Biochemist: My target is subunit F of the V-type ATP synthase from Clostridium thermarum, and one feature of the site stands out: an acidic side chain on a helix, surrounded largely by greasy neighbors. The binder is a nanobody. Here are the sequences, each numbered straight along the chain.
Target: MKTFLISDNVDTYVGLRIAGINGIVLHNKDEIEFIMDKLIQDKELGIIILTEKAAAVVQDKLREIKLRSTLPLIVEIPDRHGSYKGKDAMLNYIKDSIGLKI
Starting nanobody: EVQLVESGGGLVQAGGSLRLSCAASGRTFSLQIMGWFRQAPGKERTFVARIYLVLGFTYYADSVKGRFTISRDNAKNTVYLQMNSLKPEDTAIYYCAAKRLDSPPDYYDYWGQGTQVTVSS

Structure prediction before any mutation:
Amino acid sequence: MKTFLISDNVDTYVGLRIAGINGIVLHNKDEIEFIMDKLIQDKELGIIILTEKAAAVVQDKLREIKLRSTLPLIVEIPDRHGSYKGKDAMLNYIKDSIGLKI
Amino acid sequence: EVQLVESGGGLVQAGGSLRLSCAASGRTFSLQIMGWFRQAPGKERTFVARIYLVLGFTYYADSVKGRFTISRDNAKNTVYLQMNSLKPEDTAIYYCAAKRLDSPPDYYDYWGQGTQVTVSS
């Protein structure tokens, strides 16, 4: 099951990349929507992770995708701004959101 | 530091084909997007095609869609532009460009020196 990150910031991208999660850093609505449209066509993709700020600019698209009964699952992660917990907290949050056990 | 070197330009008759190459060297791990732009004499530089390096997704200007194909060699830091059904209007200097992970929207950090494509009628 593949996972892909759309991040508004480099720090989140780097943190999850170290954990082996591929991703991209994007800021504008048109590019995020374009990438999401391509990602949902990938039958092997199980999870799209978005940072809170990235998700905020494409809320209508996210609602559309979440209404589908098929993969991928959408996981929005909190903005890392001010957080001391780092990548381990993000990974645990993601695992809990999708029901993944240790 | 990233350096981009284009090759493959030349003179070709209308209806013909040409393949441009762009070799990237240096700290290429930070690149997210590579693309092609072109500039005809006396005109502004315009977008042609781009490829998102992580997943290989491509995007084209309407004027070249269906005729041009951007691709990459995963084993090499090289991007290609296959240009088919060439028209005199495609005559331009073609520039390779690359965008970093943290660059602003609609901004390309690195540019090649360009390669001339001339399409004769």
The acid is the target's Glu31. What meets it at the outset?

Structural biologist: The binder's Tyr52, in the second loop (CDR2), hydrogen-bonds to it and also lies against the target's Ile24, Phe34 and Ile35. Around that, the binder's Gln32 in CDR1 rests on Ile24 and Val25, Leu55 in CDR2 covers Phe4 and Leu39, and Leu101 in CDR3 meets Val10, Tyr13 and Val25. Keep in mind that nothing here was measured at the bench: the structures are computed, and each verdict comes from how a structure prediction model rates the interface.

Biochemist: Take I33M together with L55F. The binder's Ile33, in CDR1, only grazes target Glu31, while Leu55 sits on Phe4 and Leu39. Does this pair compromise recognition of the target?

Structural biologist: Yes, predicted recognition is compromised, so the parent sequence stays as it was. The modelled pose is too uncertain to read new contacts. Phenylalanine is bulkier than leucine and may fit poorly, but the changes came together and neither can be blamed alone.

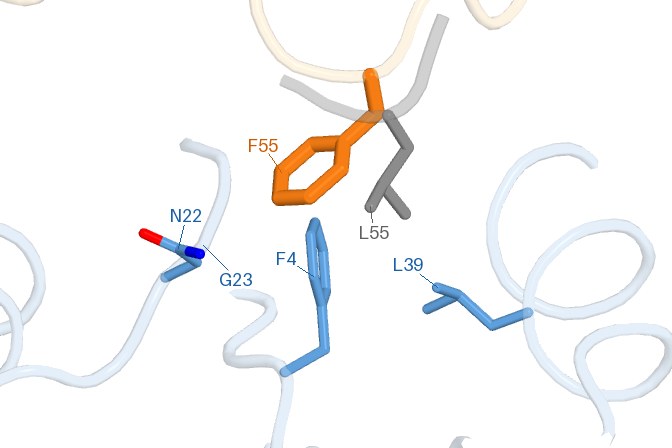
Close-up of L55F, with the old side chain in gray, the new one in orange and target residues Phe4, Asn22, Gly23 and Leu39 in blue. Here and below, any dashes link polar atoms that lie close in one sampled model; the text counts only contacts that most of the models share.

Biochemist: Next, V54P with L101I. Val54 in CDR2 touches the target's Phe4, and Leu101 in CDR3 touches Val10, Tyr13 and Val25. Would this design be a step backward?

Structural biologist: No, a step forward by the prediction, and both changes are carried forward. Pro54 now reaches the target's Ile24 as well as Phe4, while Ile101 keeps Tyr13 and Val25 but loses Val10. Both new residues are still greasy, which suits these neighbors; how the gain divides between them is unknown.

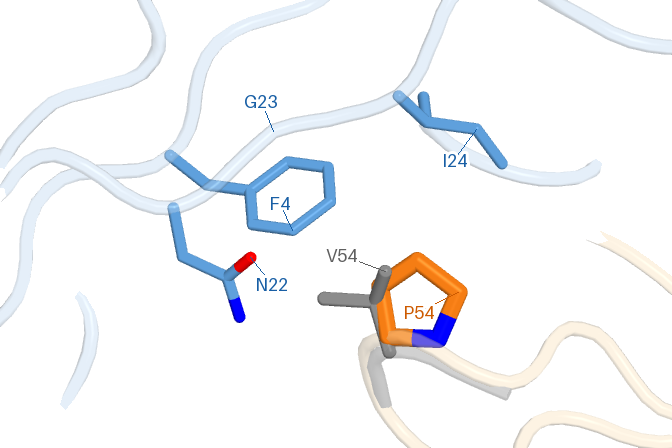
Close-up of V54P beside target residues Phe4, Asn22, Gly23 and Ile24.

Biochemist: Now Y52W and I101Q. Tyr52 holds Glu31 by a hydrogen bond and lies on Ile24, Phe34 and Ile35; Ile101 rests on Tyr13 and Val25. Compared with the parent sequence, does this version improve binding to the target?

Structural biologist: No, predicted binding declines by a large margin, and the parent sequence is kept. No trustworthy pose emerges, so the contacts can't be compared. One plausible factor is that glutamine puts a polar group where the target offers Val25, but the tryptophan may be just as much at fault.

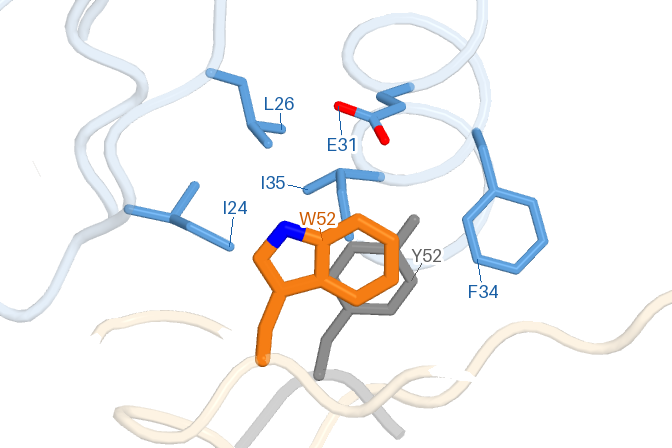
Close-up of Y52W beside target residues Ile24, Leu26, Glu31, Phe34 and Ile35.

Biochemist: P104K and Y107E both fall in CDR3, at positions with no steady contact to the target. Which direction does the affinity move?

Structural biologist: Upward, as predicted, and the pair joins the parent sequence. Yet neither Lys104 nor Glu107 gains a steady contact with the target, so the interface doesn't explain the improvement. The two were never separated, either.

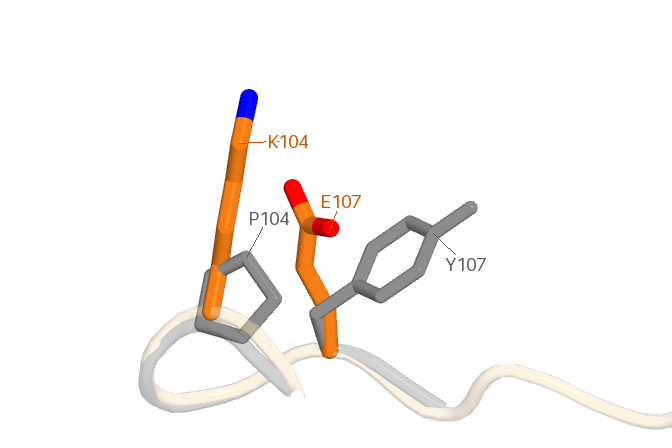
Close-up of P104K and Y107E, with no target residue close enough to be drawn.

Biochemist: What about arginine at two central positions, I33R and Y52R? Ile33 brushes Glu31, and Tyr52 has the hydrogen bond to Glu31 plus its greasy neighbors. Does binding survive intact?

Structural biologist: No, it weakens greatly in the prediction, and the parent sequence stands. Again the pose is too unsure to show what the arginines do. Attraction to Glu31 might have been expected to help; my inference is that two large charged groups suit the nearby Ile24, Phe34 and Ile35 badly.

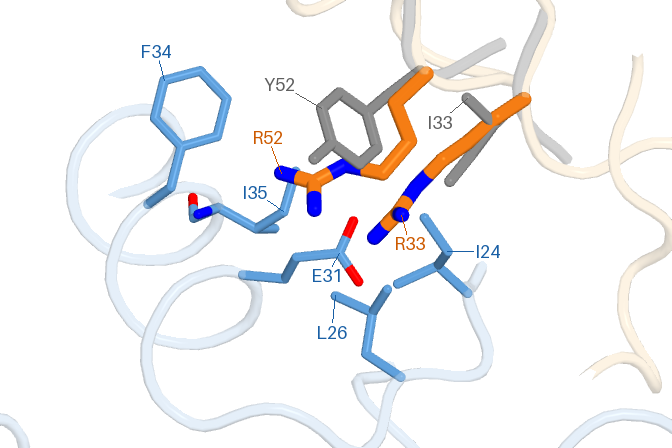
Close-up of Y52R and I33R, laid onto the earlier design's pose, beside target residues Ile24, Leu26, Glu31, Phe34 and Ile35.

Biochemist: D106L is a single change in CDR3. Asp106 hydrogen-bonds to the target's Asn28, but it also sits near Glu31, which carries the same charge. I would appreciate knowing whether the substitution tends to improve or spoil binding.

Structural biologist: It tends to spoil it, according to the model, so Asp106 stays. Leu106 merely skims Glu31, and the hydrogen bond to Asn28 is gone. Removing the like charge evidently doesn't make up for that; losing a polar partner for Asn28 is the likely reason.

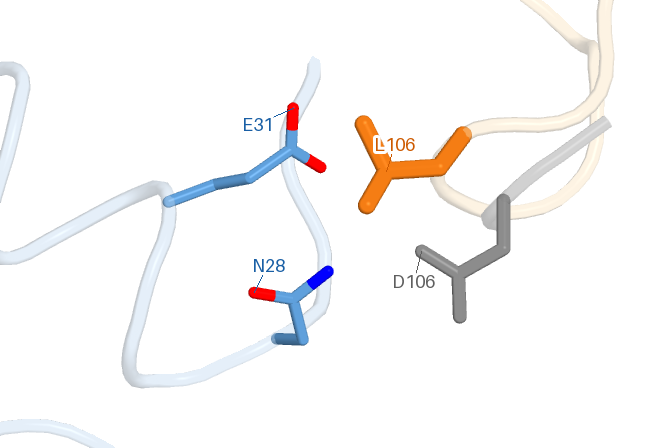
Close-up of D106L beside target residues Asn28 and Glu31.

Biochemist: K99R, also in CDR3, swaps one positive side chain for another. Lys99 makes only slight contact with Glu31. Does the change compromise recognition of the target?

Structural biologist: No, recognition improves in the prediction, and Arg99 enters the parent sequence. It forms a salt bridge with Glu31. Elsewhere, the binder's unchanged Arg50 now pairs with Glu31 too, and Phe57 settles against the target's Ile35. Arginine's longer, broader charged group probably meets the acid better than lysine's did.

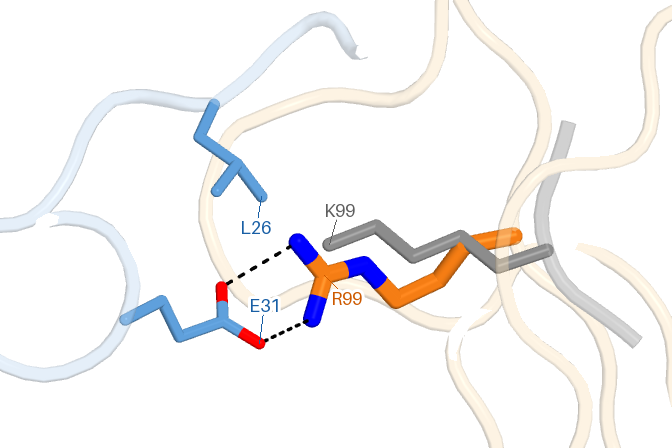
Close-up of K99R beside target residues Leu26 and Glu31.

Biochemist: Then I33L with S103R. Ile33 lightly touches the target's Leu26 and Glu31, and Ser103 in CDR3 lightly touches His27. Would this be a step backward?

Structural biologist: Yes, predicted binding worsens sharply, and the parent sequence is retained. Leu33 still grazes Glu31 but not Leu26, and Arg103 does no more at His27 than serine did. Pro105 picks up Asn28, but Gln32 loses Val25, Leu55 loses Leu39, and Arg50 loses its salt bridge with Glu31. That last loss could matter most, though the pair leaves the cause open.

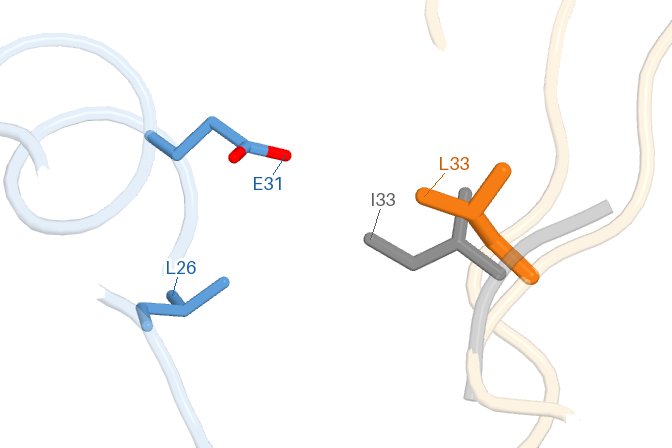
Close-up of I33L beside target residues Leu26 and Glu31.

Biochemist: S103R again, this time with Q32N. Gln32 lies on Ile24 and Val25, and its side chain hydrogen-bonds to the backbone of Val25. Set against the parent sequence, is binding improved?

Structural biologist: No, the model has it declining steeply, so neither change is kept. Asn32 keeps the hydrogen bond and Ile24 but no longer lies against Val25. Arg103 still just brushes His27. Pro54 gains Gly23, while Pro105 trades His27 for Asn28. The shorter side chain at 32 may be the problem, but this design can't settle it.

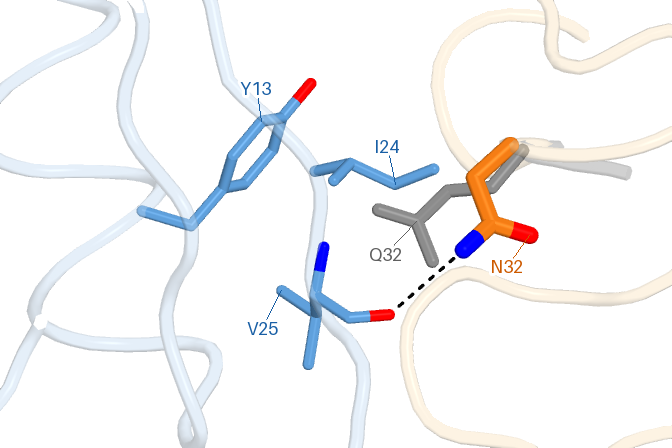
Close-up of Q32N beside target residues Tyr13, Ile24 and Val25.

Biochemist: So consider Q32N alone, with the same starting contacts to Ile24 and Val25. Which way does the affinity move?

Structural biologist: Downward, and by a large predicted margin; Gln32 remains. Here the effect belongs to this one change. The hydrogen bond to Val25's backbone survives, but the contact with Val25's side is lost, and Phe57 also comes away from Ile35. Asparagine is one carbon shorter than glutamine, which probably leaves it short of full contact.

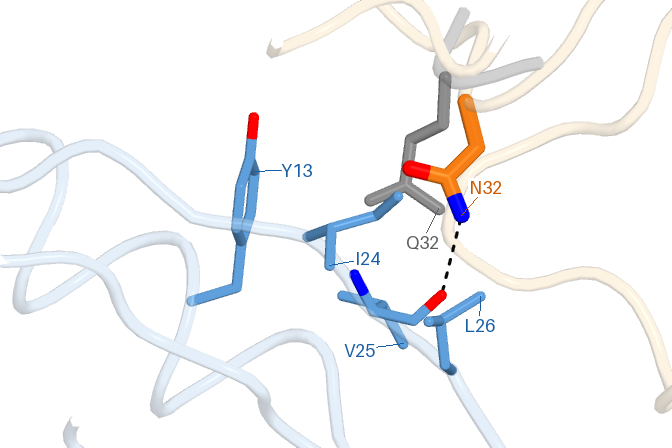
Close-up of Q32N beside target residues Tyr13, Ile24, Val25 and Leu26.

Biochemist: And S103R alone, where Ser103 has only a faint touch on His27? Does binding survive intact?

Structural biologist: No, it weakens in the prediction, though less drastically than with Q32N, and serine stays. Arg103 actually gains a hydrogen bond from its backbone to His27, so the contacts don't account for the loss.

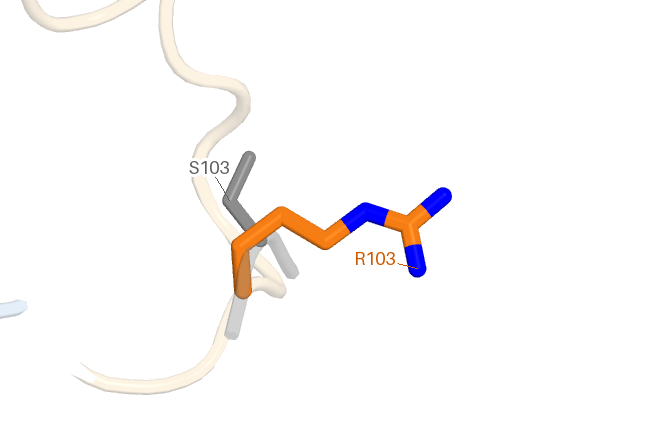
Close-up of S103R, with no target residue close enough to be drawn.

Biochemist: R50S and P54K both alter CDR2. Arg50 has its salt bridge with Glu31; Pro54 sits on Phe4 and Ile24, with a backbone hydrogen bond to Asn22. Does the pair tend to improve or spoil binding?

Structural biologist: It tends to spoil it, badly so in the model's estimate, and the parent sequence is unchanged. The pose is too doubtful to list new contacts. Serine carries no charge to offer Glu31, which would fit the loss, but lysine in place of proline beside Phe4 may contribute as well.

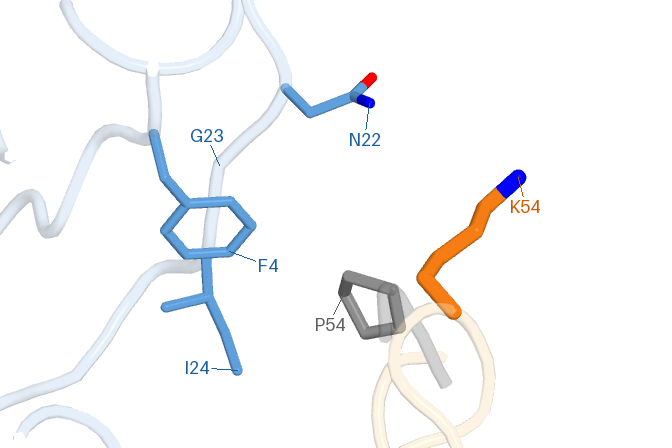
Close-up of P54K beside target residues Phe4, Asn22, Gly23 and Ile24.

Biochemist: L55G and P105S both trim side chains. Leu55 covers Phe4 and Leu39, and Pro105 rests on His27. Does trimming them compromise recognition?

Structural biologist: No, predicted recognition is essentially unaffected, and with no gain the parent sequence is kept. Gly55 only skims Phe4 and Asn22, and Ser105 has no steady contact. Pro54 shifts its ties, gaining Gly23 and losing the hydrogen bond to Asn22. The contacts given up apparently add little, unless one change offsets the other.

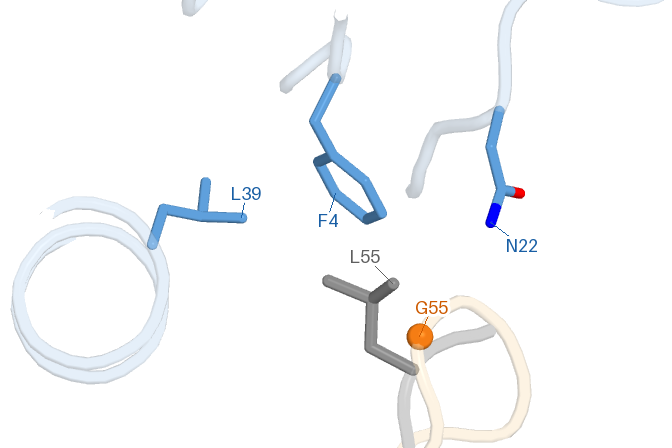
Close-up of L55G beside target residues Phe4, Asn22 and Leu39.

Biochemist: P54T with F57S, then. Pro54 has Phe4, Ile24 and the backbone bond to Asn22; Phe57 lies across Ile35, Lys38 and Leu39. Would that be a step backward?

Structural biologist: Yes, binding is predicted to worsen, so both original residues stay. Thr54 keeps Phe4 and its side chain hydrogen-bonds to Gly23's backbone, but Ile24 is lost. Ser57 just skims Phe34 and Lys38, although Leu55 gains Ile35. Small, polar serine probably covers this greasy stretch poorly, with threonine's share unknown.

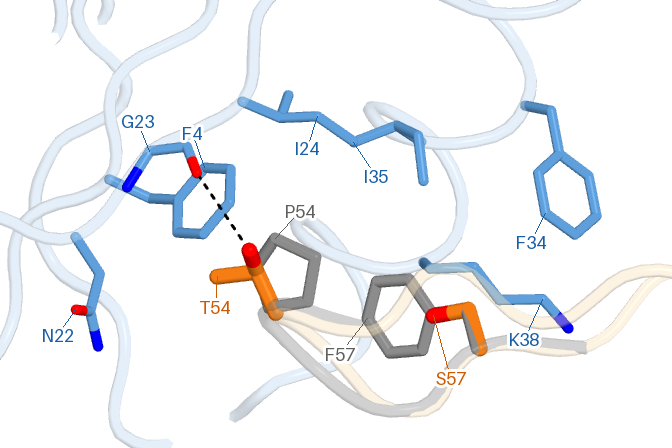
Close-up of P54T and F57S beside target residues Phe4, Asn22, Gly23, Ile24, Phe34, Ile35 and Lys38.

Biochemist: The same positions, but P54D with F57W: an acid for Pro54 at Phe4 and Ile24, and a larger aromatic for Phe57 on Ile35, Lys38 and Leu39. Has binding improved over the parent sequence?

Structural biologist: No, it declines in the prediction, and the parent sequence holds. Trp57 keeps all of phenylalanine's neighbors, whereas Asp54 loses its own and faintly touches Tyr13. Gln32 also leaves Val25, Tyr52 no longer lies against Glu31, and Arg50's salt bridge is broken. A charged group in place of proline's greasy surface is a reasonable suspect, not a proven one.

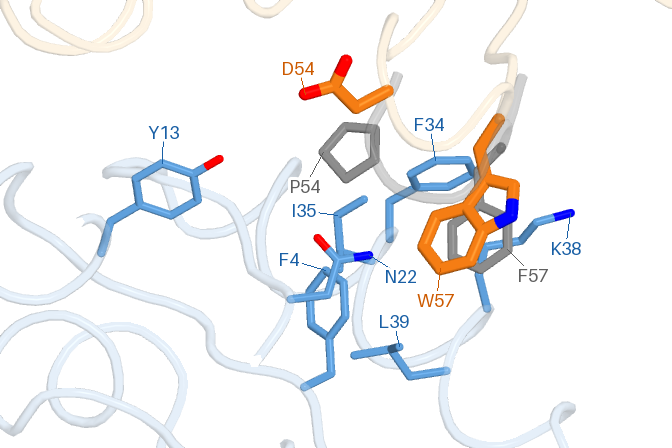
Close-up of F57W and P54D beside target residues Phe4, Tyr13, Asn22, Phe34, Ile35, Lys38 and Leu39.

Biochemist: F57L keeps that position greasy, and D106R comes with it, reversing the charge of the residue that bonds to Asn28 near Glu31. Which direction does the affinity move?

Structural biologist: Nowhere; the prediction has it staying put, so the parent sequence is kept. Leu57 holds Ile35 and Lys38 but not Leu39. Arg106 stays against Asn28 and forms a salt bridge with the target's Asp30, while Ile101 loses Val25. The new charge pairing may balance what is lost, though the two changes can't be judged separately.

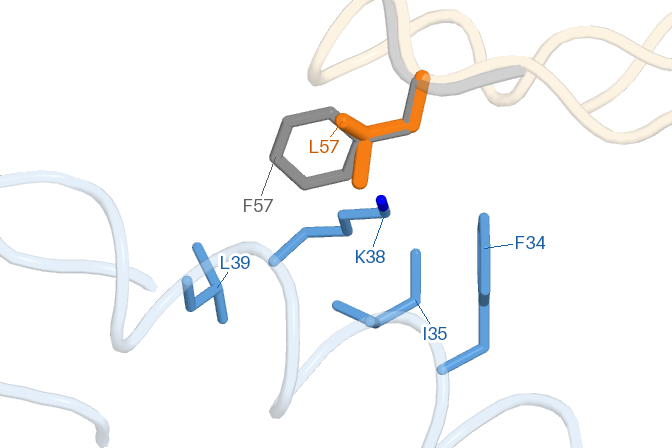
Close-up of F57L beside target residues Phe34, Ile35, Lys38 and Leu39.

Biochemist: T58A is a single change in CDR2, where Thr58 just brushes Phe34. Does binding survive it intact?

Structural biologist: Yes, intact as far as the model can tell, and without a gain threonine stays. Ala58 brushes Phe34 in the same way, though Phe57 loses Ile35. Threonine's extra atoms seem to do little here.

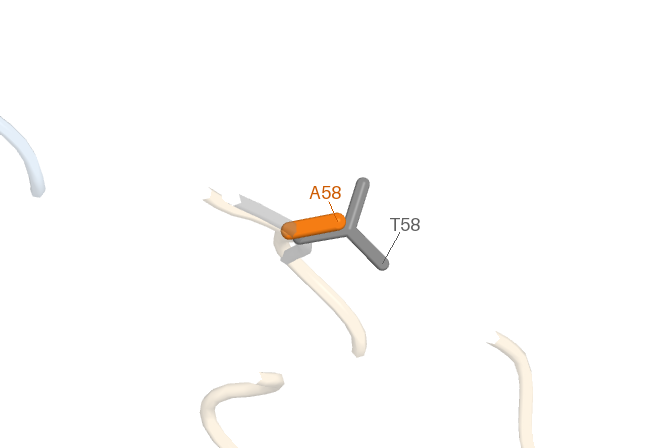
Close-up of T58A, with no target residue close enough to be drawn.

Biochemist: Which design is the overall best, then?

Structural biologist: The one carrying V54P, L101I, P104K, Y107E and K99R. It is predicted to be far better than the start, with moderate confidence in its interface.
Best design: EVQLVESGGGLVQAGGSLRLSCAASGRTFSLQIMGWFRQAPGKERTFVARIYLPLGFTYYADSVKGRFTISRDNAKNTVYLQMNSLKPEDTAIYYCAARRIDSKPDEYDYWGQGTQVTVSS

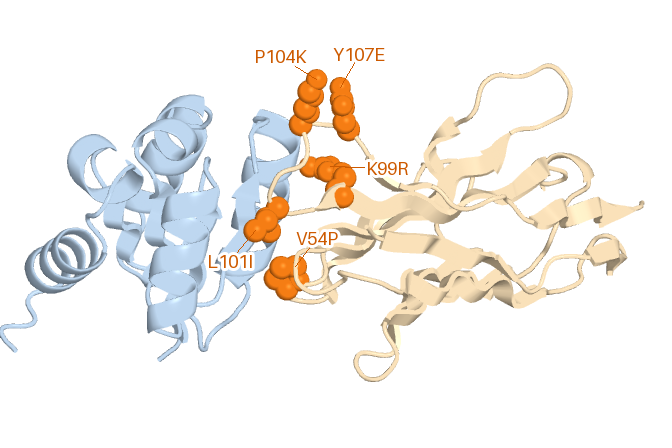
The whole final complex, with the target in pale blue, the binder in pale orange and the side chains that differ from the start as orange spheres.

Biochemist: What does this target want from a binder?

Structural biologist: The predictions favor positive charge facing Glu31. Arg99 is the clearest case, since K99R was tested alone; Arg50 appears to help, but its loss was tried only alongside P54K. Gln32 is equally clear: it needs its full length to cover Val25, and even asparagine costs a lot. Asp106 does better than leucine beside Asn28, so a polar group looks preferable there, and arginine was tolerated alongside F57L.

Biochemist: And the greasy part of the site?

Structural biologist: Tyr52 seems suited to both Glu31 and its greasy neighbors, as designs with tryptophan or arginine there fared much worse, always with a second change. Position 101 favors a greasy residue such as isoleucine over glutamine, and 54 favors proline over lysine, threonine or aspartate, with the same caution about paired changes. At 57, phenylalanine is the safe choice; leucine was tolerated in its pair, while serine and tryptophan appeared in losing ones. Ile33 is best left alone, since every design that altered it lost ground.

Biochemist: Where is there freedom, and what should be avoided?

Structural biologist: Thr58 can become alanine at no predicted cost, and Leu55 and Pro105 could be trimmed together, though phenylalanine at 55 appeared in a losing pair. Avoid arginine at 103, which hurts by itself for reasons the contacts don't show. Lys104 and Glu107 are favored as a pair, also without a visible reason. Tyr59, which lies on Phe34, was never varied, so its importance remains open.